The binder covers a mostly helical surface of mitochondrial 54S ribosomal protein L4 from Pseudogymnoascus, where tryptophans and aliphatic side chains lie among arginines and small polar residues. We start from an 87-residue helical minibinder. Every structure and every shift in binding described here comes from computation, and none has been checked by experiment.

Target sequence: MLPKQLQSRSSAIARDLQGSMSSIRKMPPPIPKLKFPPAGMSKRNIPGIDILQIMWSPEHIVPINSKTQLTNPAHPRHEITKRKWEARTDPLWWNCLTSKQVSARSVVRSWVNIRARLAIVNALKRKGYDTNGYRIDGNCDEAPKPNLVGSLHFITRPEILRAKWPEMEEQADKIIAEVERLQTKKAKPKGKKRTIE

Starting binder: SEEEMIRLQAEAAGFEDAEEHAEEFRQMRQNNELMVEYISNLVMAARYEGASRRRREALKELIRMLIESVEDEEARRDLRFLLRQLQ

Structure prediction before any mutation:
């Protein structure tokens, strides 16, 4: 492990986030103990979406492909992966996987996965967020929208093979709009109504 | 050229219609992280699953063109490493 790589990654990011003199914003607190899927995630069925299976959580859940590295201290990449996820301060955690059910050919799965990820990145940008969920509209006189916070785990569905690019972009827009709706719903109290209730 | 990169991507990935995904490929190249990840996946497929000589040569040439066009030094370094894995 190269010391330069470790130093430049963590320190530079922390300094950049604290660079504004008009706001001594605390760095986001260190992410608490990492949480693993499927705990706390729910499947989202959004009308008109057939290219992606969507799992959502308002909490930060590491992707399944990192779980093996994080839960096995003997894994060669355990410490590097642990440091990556423990240092992550991004408000929106998301990833996209493509299974062999979509295609047996790995080059096809790779391109499909890139297409899906690109569609999501573009939809985030159209809605005024960066790739990591930060609001990117600066200097607005009105209170800006909050950052997107939570976790989205996508699995591509076979329908993505037939989807044209405008269809992909339309569905991605609906997905981000649903995440925005879930942020609003999260703010409302959700009381459990008990029988003696 | 853009047309040449699109053609090379189709050959390297085994797509029959280079124009079908041209716009997505163009947009993907503007995102260094996605571009490097995609190229890495193609290189791994070529090494561990096999690829025809034609596909391997197309992939090598695509990577050379990306190295010349990318502005980010970390991405360029990653691409040079990936090209070496094919040689």
């Amino acid at each position: 492990m190269l010391p330069k790589q470790l130093q430049s990654r963590s320190s530079a990011i922390a300094r950049d986030l604290q660079g504004s003199m008009s706001s001594i914003r605390k760095m986001p607190p260190p992410i608490p103990k990492l949480k693993f899927p499927p705990a706390g995630m729910s499947k989202r069925n959004i009308p008109g979406i057939d290219i992606l299976q969507i799992m959502w959580s308002p909490e930060h859940i590491v992707p399944i492909n990192s779980k093996t590295q994080l839960t096995n201290p003997a894994h060669p990449r355990h410490e590097i992966t642990k440091r990556k996820w423990e240092a992550r301060t991004d408000p929106l955690w998301w990833n996209c996987l493509t299974s062999k059910q979509v295609s047996a050919r790995s080059v096809v799965r790779s391109w499909v996965n890139i297409r899906a990820r690109l569609a999501i990145v573009n939809a985030l940008k159209r809605k005024g967020y960066d790739t990591n969920g930060y609001r990117i509209d600066g200097n607005c006189d009105e209170a800006p929208k909050p950052n997107l916070v939570g976790s989205l785990h996508f699995i591509t569905r076979p329908e993505i093979l037939r989807a044209k690019w405008p269809e992909m972009e339309e569905q991605a827009d609906k997905i981000i709009a649903e995440v925005e709706r879930l942020q609003t719903k999260k703010a409302k109290p959700k009381g459990k109504k008990r029988t003696i209730e | 050229s853009e047309e040449e990169m699109i053609r090379l991507q189709a050959e390297a990935a085994g797509f029959e219609d280079a124009e079908e995904h041209a716009e997505e490929f163009r947009q993907m190249r503007q995102n260094n992280e996605l571009m490097v990840e995609y190229i890495s996946n193609l290189v791994m497929a070529a090494r561990y699953e096999g690829a025809s000589r034609r596909r391997r040569e197309a992939l090598k040439e695509l990577i050379r063109m990306l190295i010349e066009s990318v502005e980010d030094e970390e991405a360029r370094r990653d691409l040079r490493f990936l090209l070496r894995q094919l040689q």

Each step makes substitutions in the reference, the best binder so far.

## Step 1: E24F/M28H

Binder E24 lies against target W111 and W165 and forms a salt bridge with R115, while binder M28 rests on target I114. Would you expect E24F/M28H to bind more strongly or more weakly?

Prediction: Much more weakly. No reliable pose emerges. Phenylalanine cannot pair with arginine, and histidine is more polar than methionine, so either could be responsible.

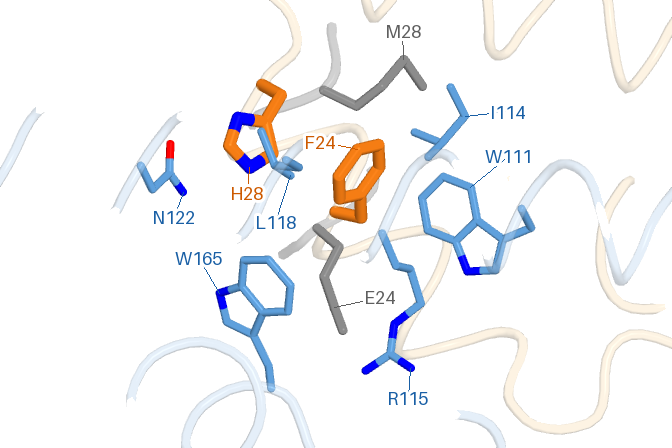
E24F/M28H overlaid on the earlier pose near target W111, I114 and R115, with old side chains gray, new ones orange and target residues blue. The close-ups each come from a single predicted structure, whose polar contacts are dashed; only those that persist from model to model count as bonds in the text.

## Step 2: E20F/E49G

Binder E20 grazes target K164, and binder E49 hydrogen-bonds to target S106. Does E20F/E49G outperform the reference?

Prediction: No, it underperforms. F20 settles against target R162 and K164, and small gains appear elsewhere, but G49 makes no lasting contact. The lost hydrogen bond and glycine's tendency to loosen helices may outweigh the additions.

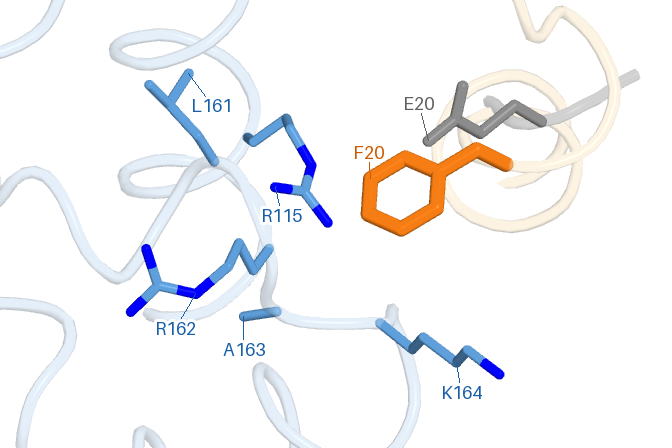
E20F beside target R162 and K164.

## Step 3: F15Y/Q27R/E37K

Binder F15 touches target W111, binder Q27 hydrogen-bonds to target N122, and binder E37 lies on target I114 while pairing with R117. We need at least the reference's binding; does F15Y/Q27R/E37K clear that bar?

Prediction: No, it falls far short. Its placement is uncertain. Putting lysine opposite an arginine probably turns attraction into repulsion, though the other substitutions may contribute.

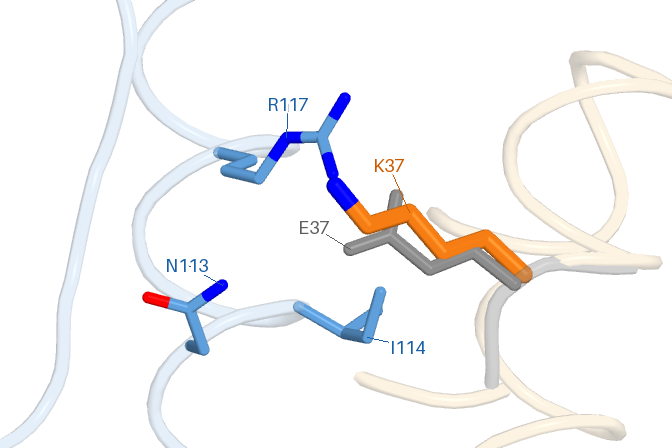
E37K overlaid on the earlier pose near target I114 and R117.

## Step 4: E24Y/E33D

Binder E24 is the partner of target R115, whereas binder E33 has no stable contact. Is E24Y/E33D a stronger or weaker binder?

Prediction: Far weaker. There is no dependable pose. Suspicion falls on position 24, where a bulky ring again replaces the charge.

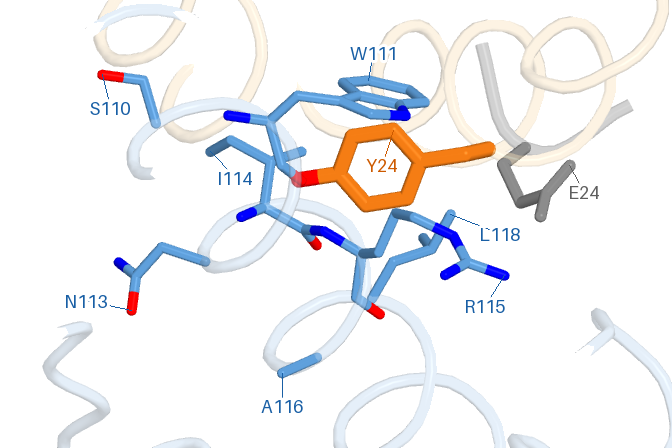
E24Y overlaid on the earlier pose near target W111 and R115.

## Step 5: A13M/Y38F

Binder A13 hydrogen-bonds through its backbone to target R105, and binder Y38 sits against target S110, W111 and I114. Does A13M/Y38F beat the reference at binding?

Prediction: Yes, it does, and becomes the reference. M13 keeps the backbone bond and reaches target V107 and W111. F38 gives up target S110 but retains W111 and I114. Fuller nonpolar cover around the tryptophan plausibly helps, though we cannot divide the credit.

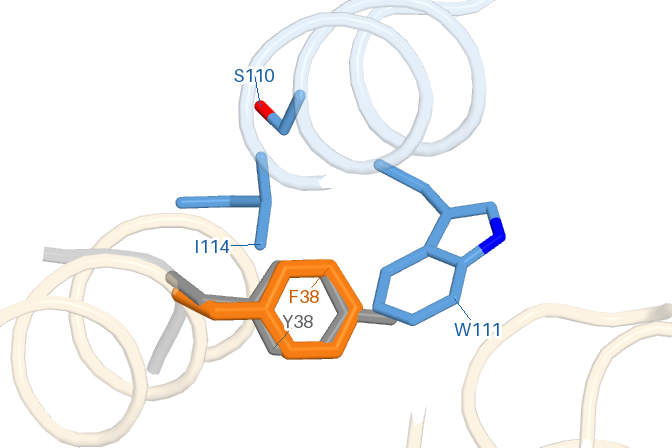
Y38F with target S110, W111 and I114.

## Step 6: Q27I/E49S

Binder Q27 bonds to target N122 and now also leans on W165; binder E49 bonds to target S106. Is Q27I/E49S at least as good as the reference?

Prediction: No, it misses by a wide margin. The model cannot place it with confidence. Isoleucine has no side-chain group for hydrogen bonding, and serine may be too short to reach.

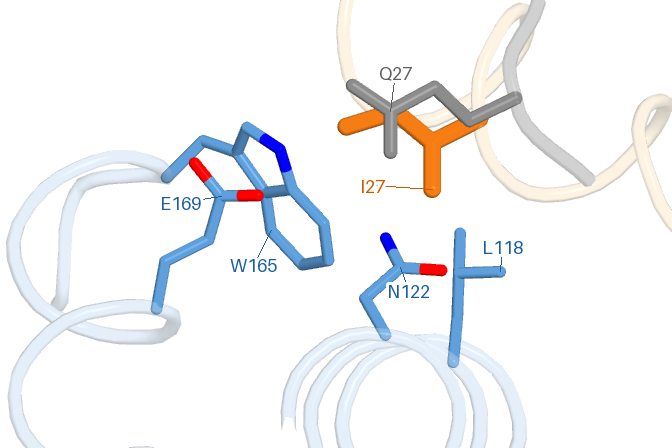
Q27I overlaid on the earlier pose near target N122 and W165.

## Step 7: M28R/F38I

Binder M28 and F38 both cover target W111 and I114. Would M28R/F38I strengthen or weaken binding?

Prediction: Weaken it greatly. No convincing complex forms. A charge on this oily patch and the loss of a flat ring are both likely costs.

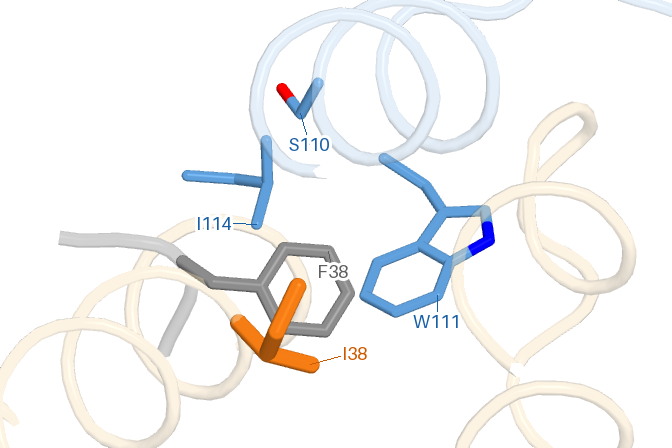
F38I overlaid on the earlier pose near target W111 and I114.

## Step 8: E23Y/A45E

Binder E23 brushes target W165, and binder A45 just reaches target S106 and V107. Does E23Y/A45E outperform the reference?

Prediction: No, it does far worse. The pose is unresolved. Light contact need not mean spare room, and glutamate may crowd the space that alanine fits.

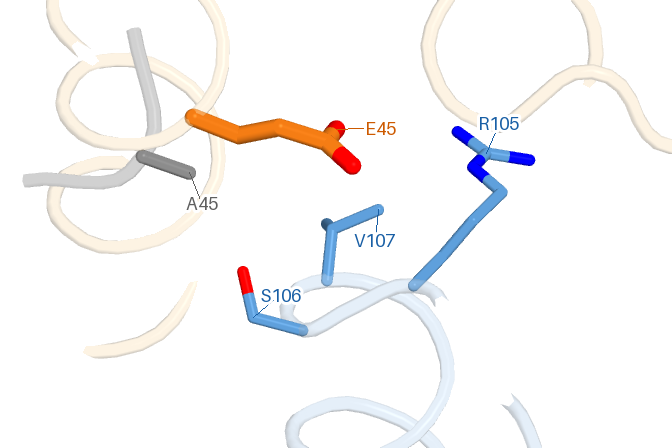
A45E near target R105, S106 and V107.

## Step 9: Q9I/I39L

Binder Q9 skims target W111, while binder I39 makes no regular contact. Does Q9I/I39L meet the reference's standard?

Prediction: No, it falls well below. No trustworthy pose is found, which these sparse contacts do not explain.

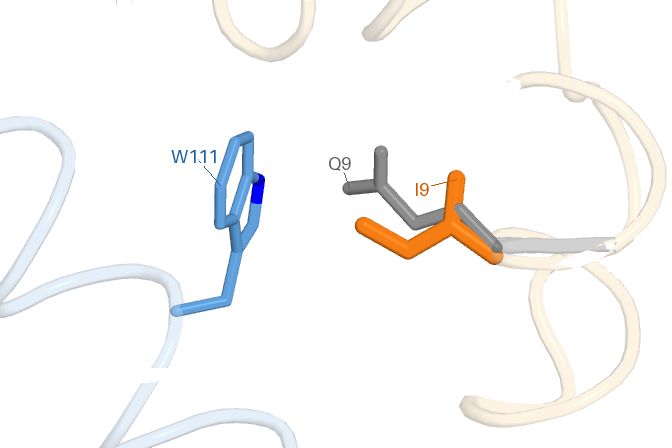
Q9I overlaid on the earlier pose near target W111.

## Step 10: F15I/M28Q

Binder F15, in a loop, now touches target V108 as well as W111; binder M28 covers target W111 and I114. Would you call F15I/M28Q stronger or weaker?

Prediction: Much weaker. It has no well-defined placement. A smaller side chain at 15 and a polar one at 28 probably thin the hydrophobic cover.

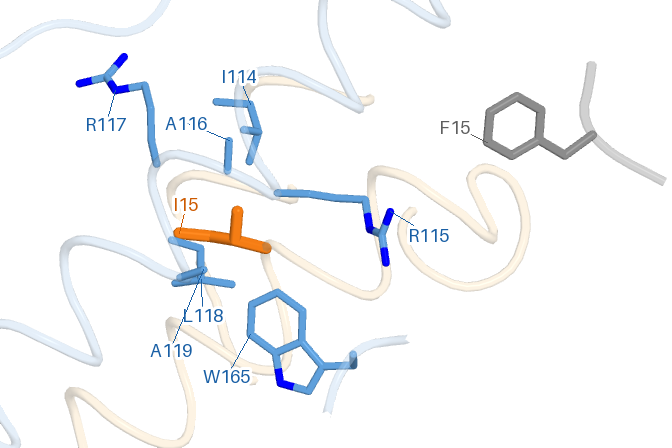
F15I overlaid on the earlier pose, with target I114, R115 and L118 among the residues drawn.

## Step 11: E2D/M44Q/R80E

Binder E2, M44 and R80 have no sustained contact with the target. Does E2D/M44Q/R80E bind better than the reference?

Prediction: Yes, it binds better, and we carry all three forward. The new residues also stay off the target, so contacts offer no explanation. A more negative binder might suit this arginine-rich surface, but that is conjecture.

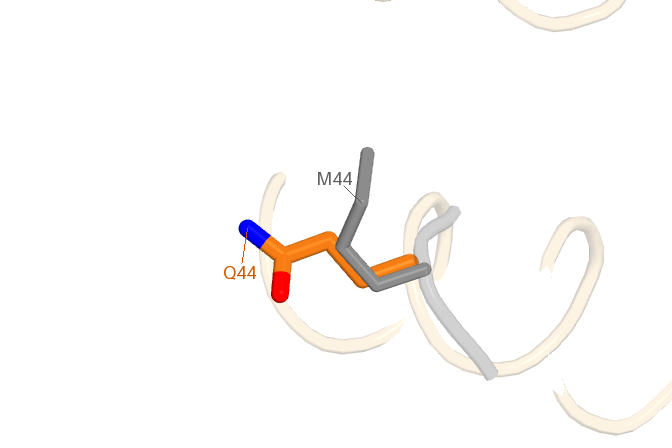
M44Q, with no target residue close enough to draw.

## Step 12: Q27Y/L34M/A45M

Binder Q27 now hydrogen-bonds to target N122 and W165. Binder L34 rests on target R117 and L118, and binder A45 grazes target S106 and V107. Does Q27Y/L34M/A45M hold the reference's level?

Prediction: No, it drops far below. Y27 trades its hydrogen bonds for contact with target L118, M34 adds target V121, and M45 presses on target S106, V107 and S110. Binder H21 and N41 gain hydrogen bonds, while binder E37 and N41 lose packing. The extra bulk apparently cannot repay what is lost.

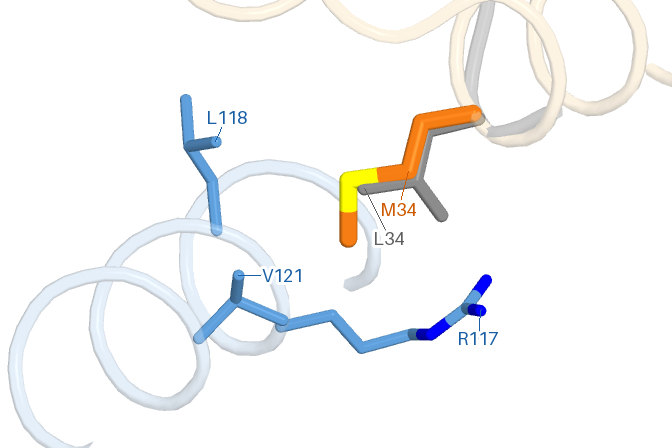
L34M near target R117, L118 and V121, with the old binder overlaid on the new pose.

## Step 13: E24M/Q27R

Binder E24 and Q27 make polar links to target R115 and N122, respectively, and both touch target W165. Is E24M/Q27R stronger or weaker?

Prediction: Far weaker. No firm pose results. Methionine is flexible but uncharged, so the salt bridge, and not just the fit, probably matters at 24. The arginine may add to the damage.

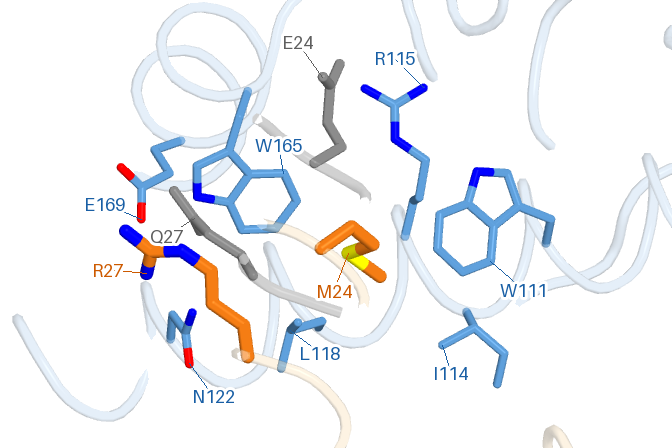
E24M/Q27R near target R115, N122 and W165.

## Step 14: N31K/N41L

Binder N31 lightly touches target L118 and V121, and binder N41 sits on target S110. Does N31K/N41L improve on the reference?

Prediction: No, it is much poorer. Its position on the target is unclear. Lysine may disturb the loop, or leucine may suit the polar serine less well.

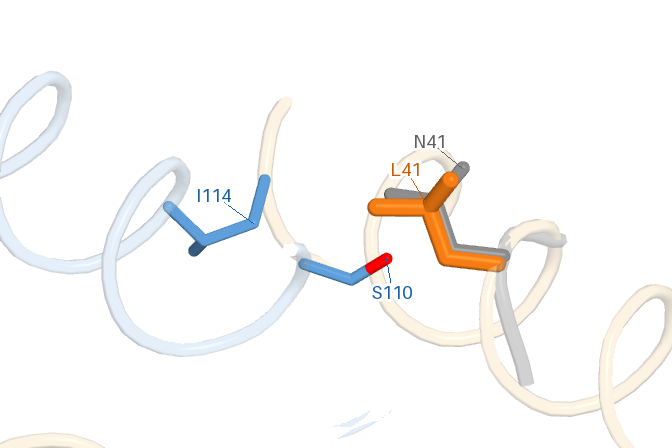
N41L overlaid on the earlier pose near target S110 and I114.

## Step 15: L34K/A45F

Binder L34 lies on target R117 and L118, with binder A45 at the edge of target S106 and V107. Does L34K/A45F clear the bar set by the reference?

Prediction: No, it falls far short. No credible pose appears. Lysine brings positive charge toward an arginine, and phenylalanine may be too large at 45.

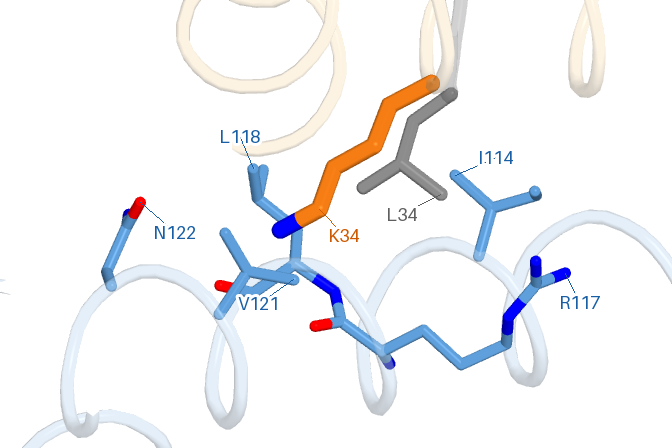
L34K overlaid on the earlier pose near target R117 and L118.

## Step 16: Q9I/F15Q

Binder Q9 has marginal contact with target W111, while binder F15 lies against target V108 and W111. Would Q9I/F15Q be stronger or weaker?

Prediction: Weaker. The binder shifts, and I9 makes no lasting contact. Q15 keeps target V108 and hydrogen-bonds to R105 but leaves W111, while binder Q27 stops packing against target W165. The new bond seemingly cannot replace contact with the tryptophans.

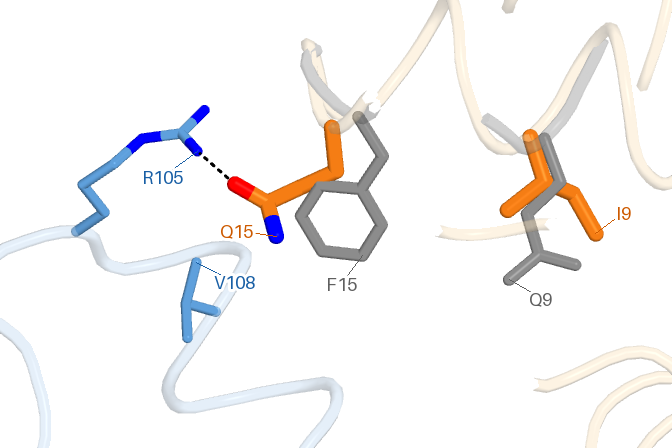
Q9I/F15Q near target R105 and V108, with the old binder overlaid on the new pose.

## Step 17: I6T/A75T

Neither binder I6 nor A75 consistently touches the target. Does I6T/A75T outperform the reference?

Prediction: Yes, it outperforms, and becomes the reference. Both threonines stay off the target, yet the pose moves. Binder E24 gains a hydrogen bond to target W111, while binder M13, F15 and H21 lose their links to target R105, V108 and R115, respectively. Any benefit is presumably indirect.

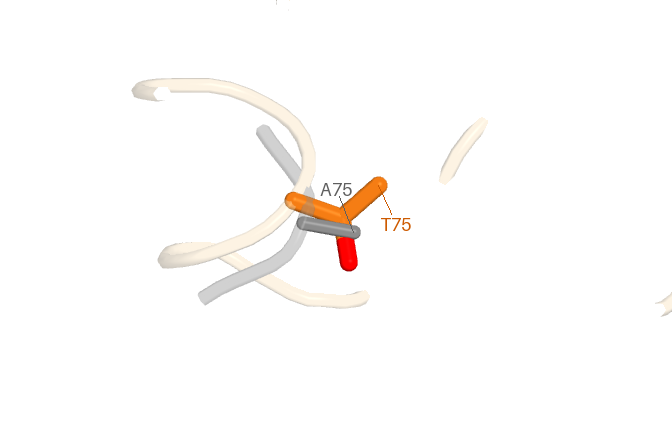
A75T, with no target residue near enough to show.

## What the target wants

The best design combines E2D/I6T/A13M/Y38F/M44Q/A75T/R80E and is predicted to bind far better than the starting one.

Final binder: SDEEMTRLQAEAMGFEDAEEHAEEFRQMRQNNELMVEFISNLVQAARYEGASRRRREALKELIRMLIESVEDEETRRDLEFLLRQLQ

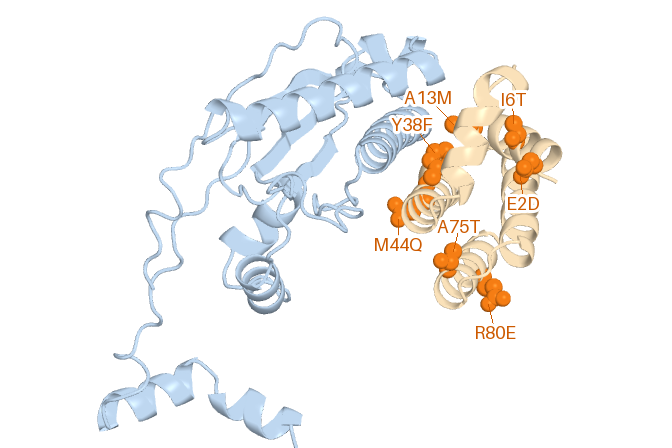
The whole final complex, with the target pale blue, the binder pale orange and side chains that differ from the start as orange spheres.

The predictions favor nonpolar cover over target V107, W111, I114 and L118, supplied by binder M13, F15, M28, L34, F38 and L42. Around it they favor acids facing basic residues: binder E24 with target R115, binder E37 with target R117 and, in the final pose, binder E20 with target K164. Hydrogen bonds from binder Q27 to target N122 and binder E49 to target S106 complete the rim.

The predictions argue against removing the charge at 24, replacing the glutamine at 27, making 28 polar, enlarging 45, or placing lysine opposite target R117. Substitutions always came in groups, so each warning is an inference. Positions off the interface deserve attention too, since changes there improved predicted binding without touching the target.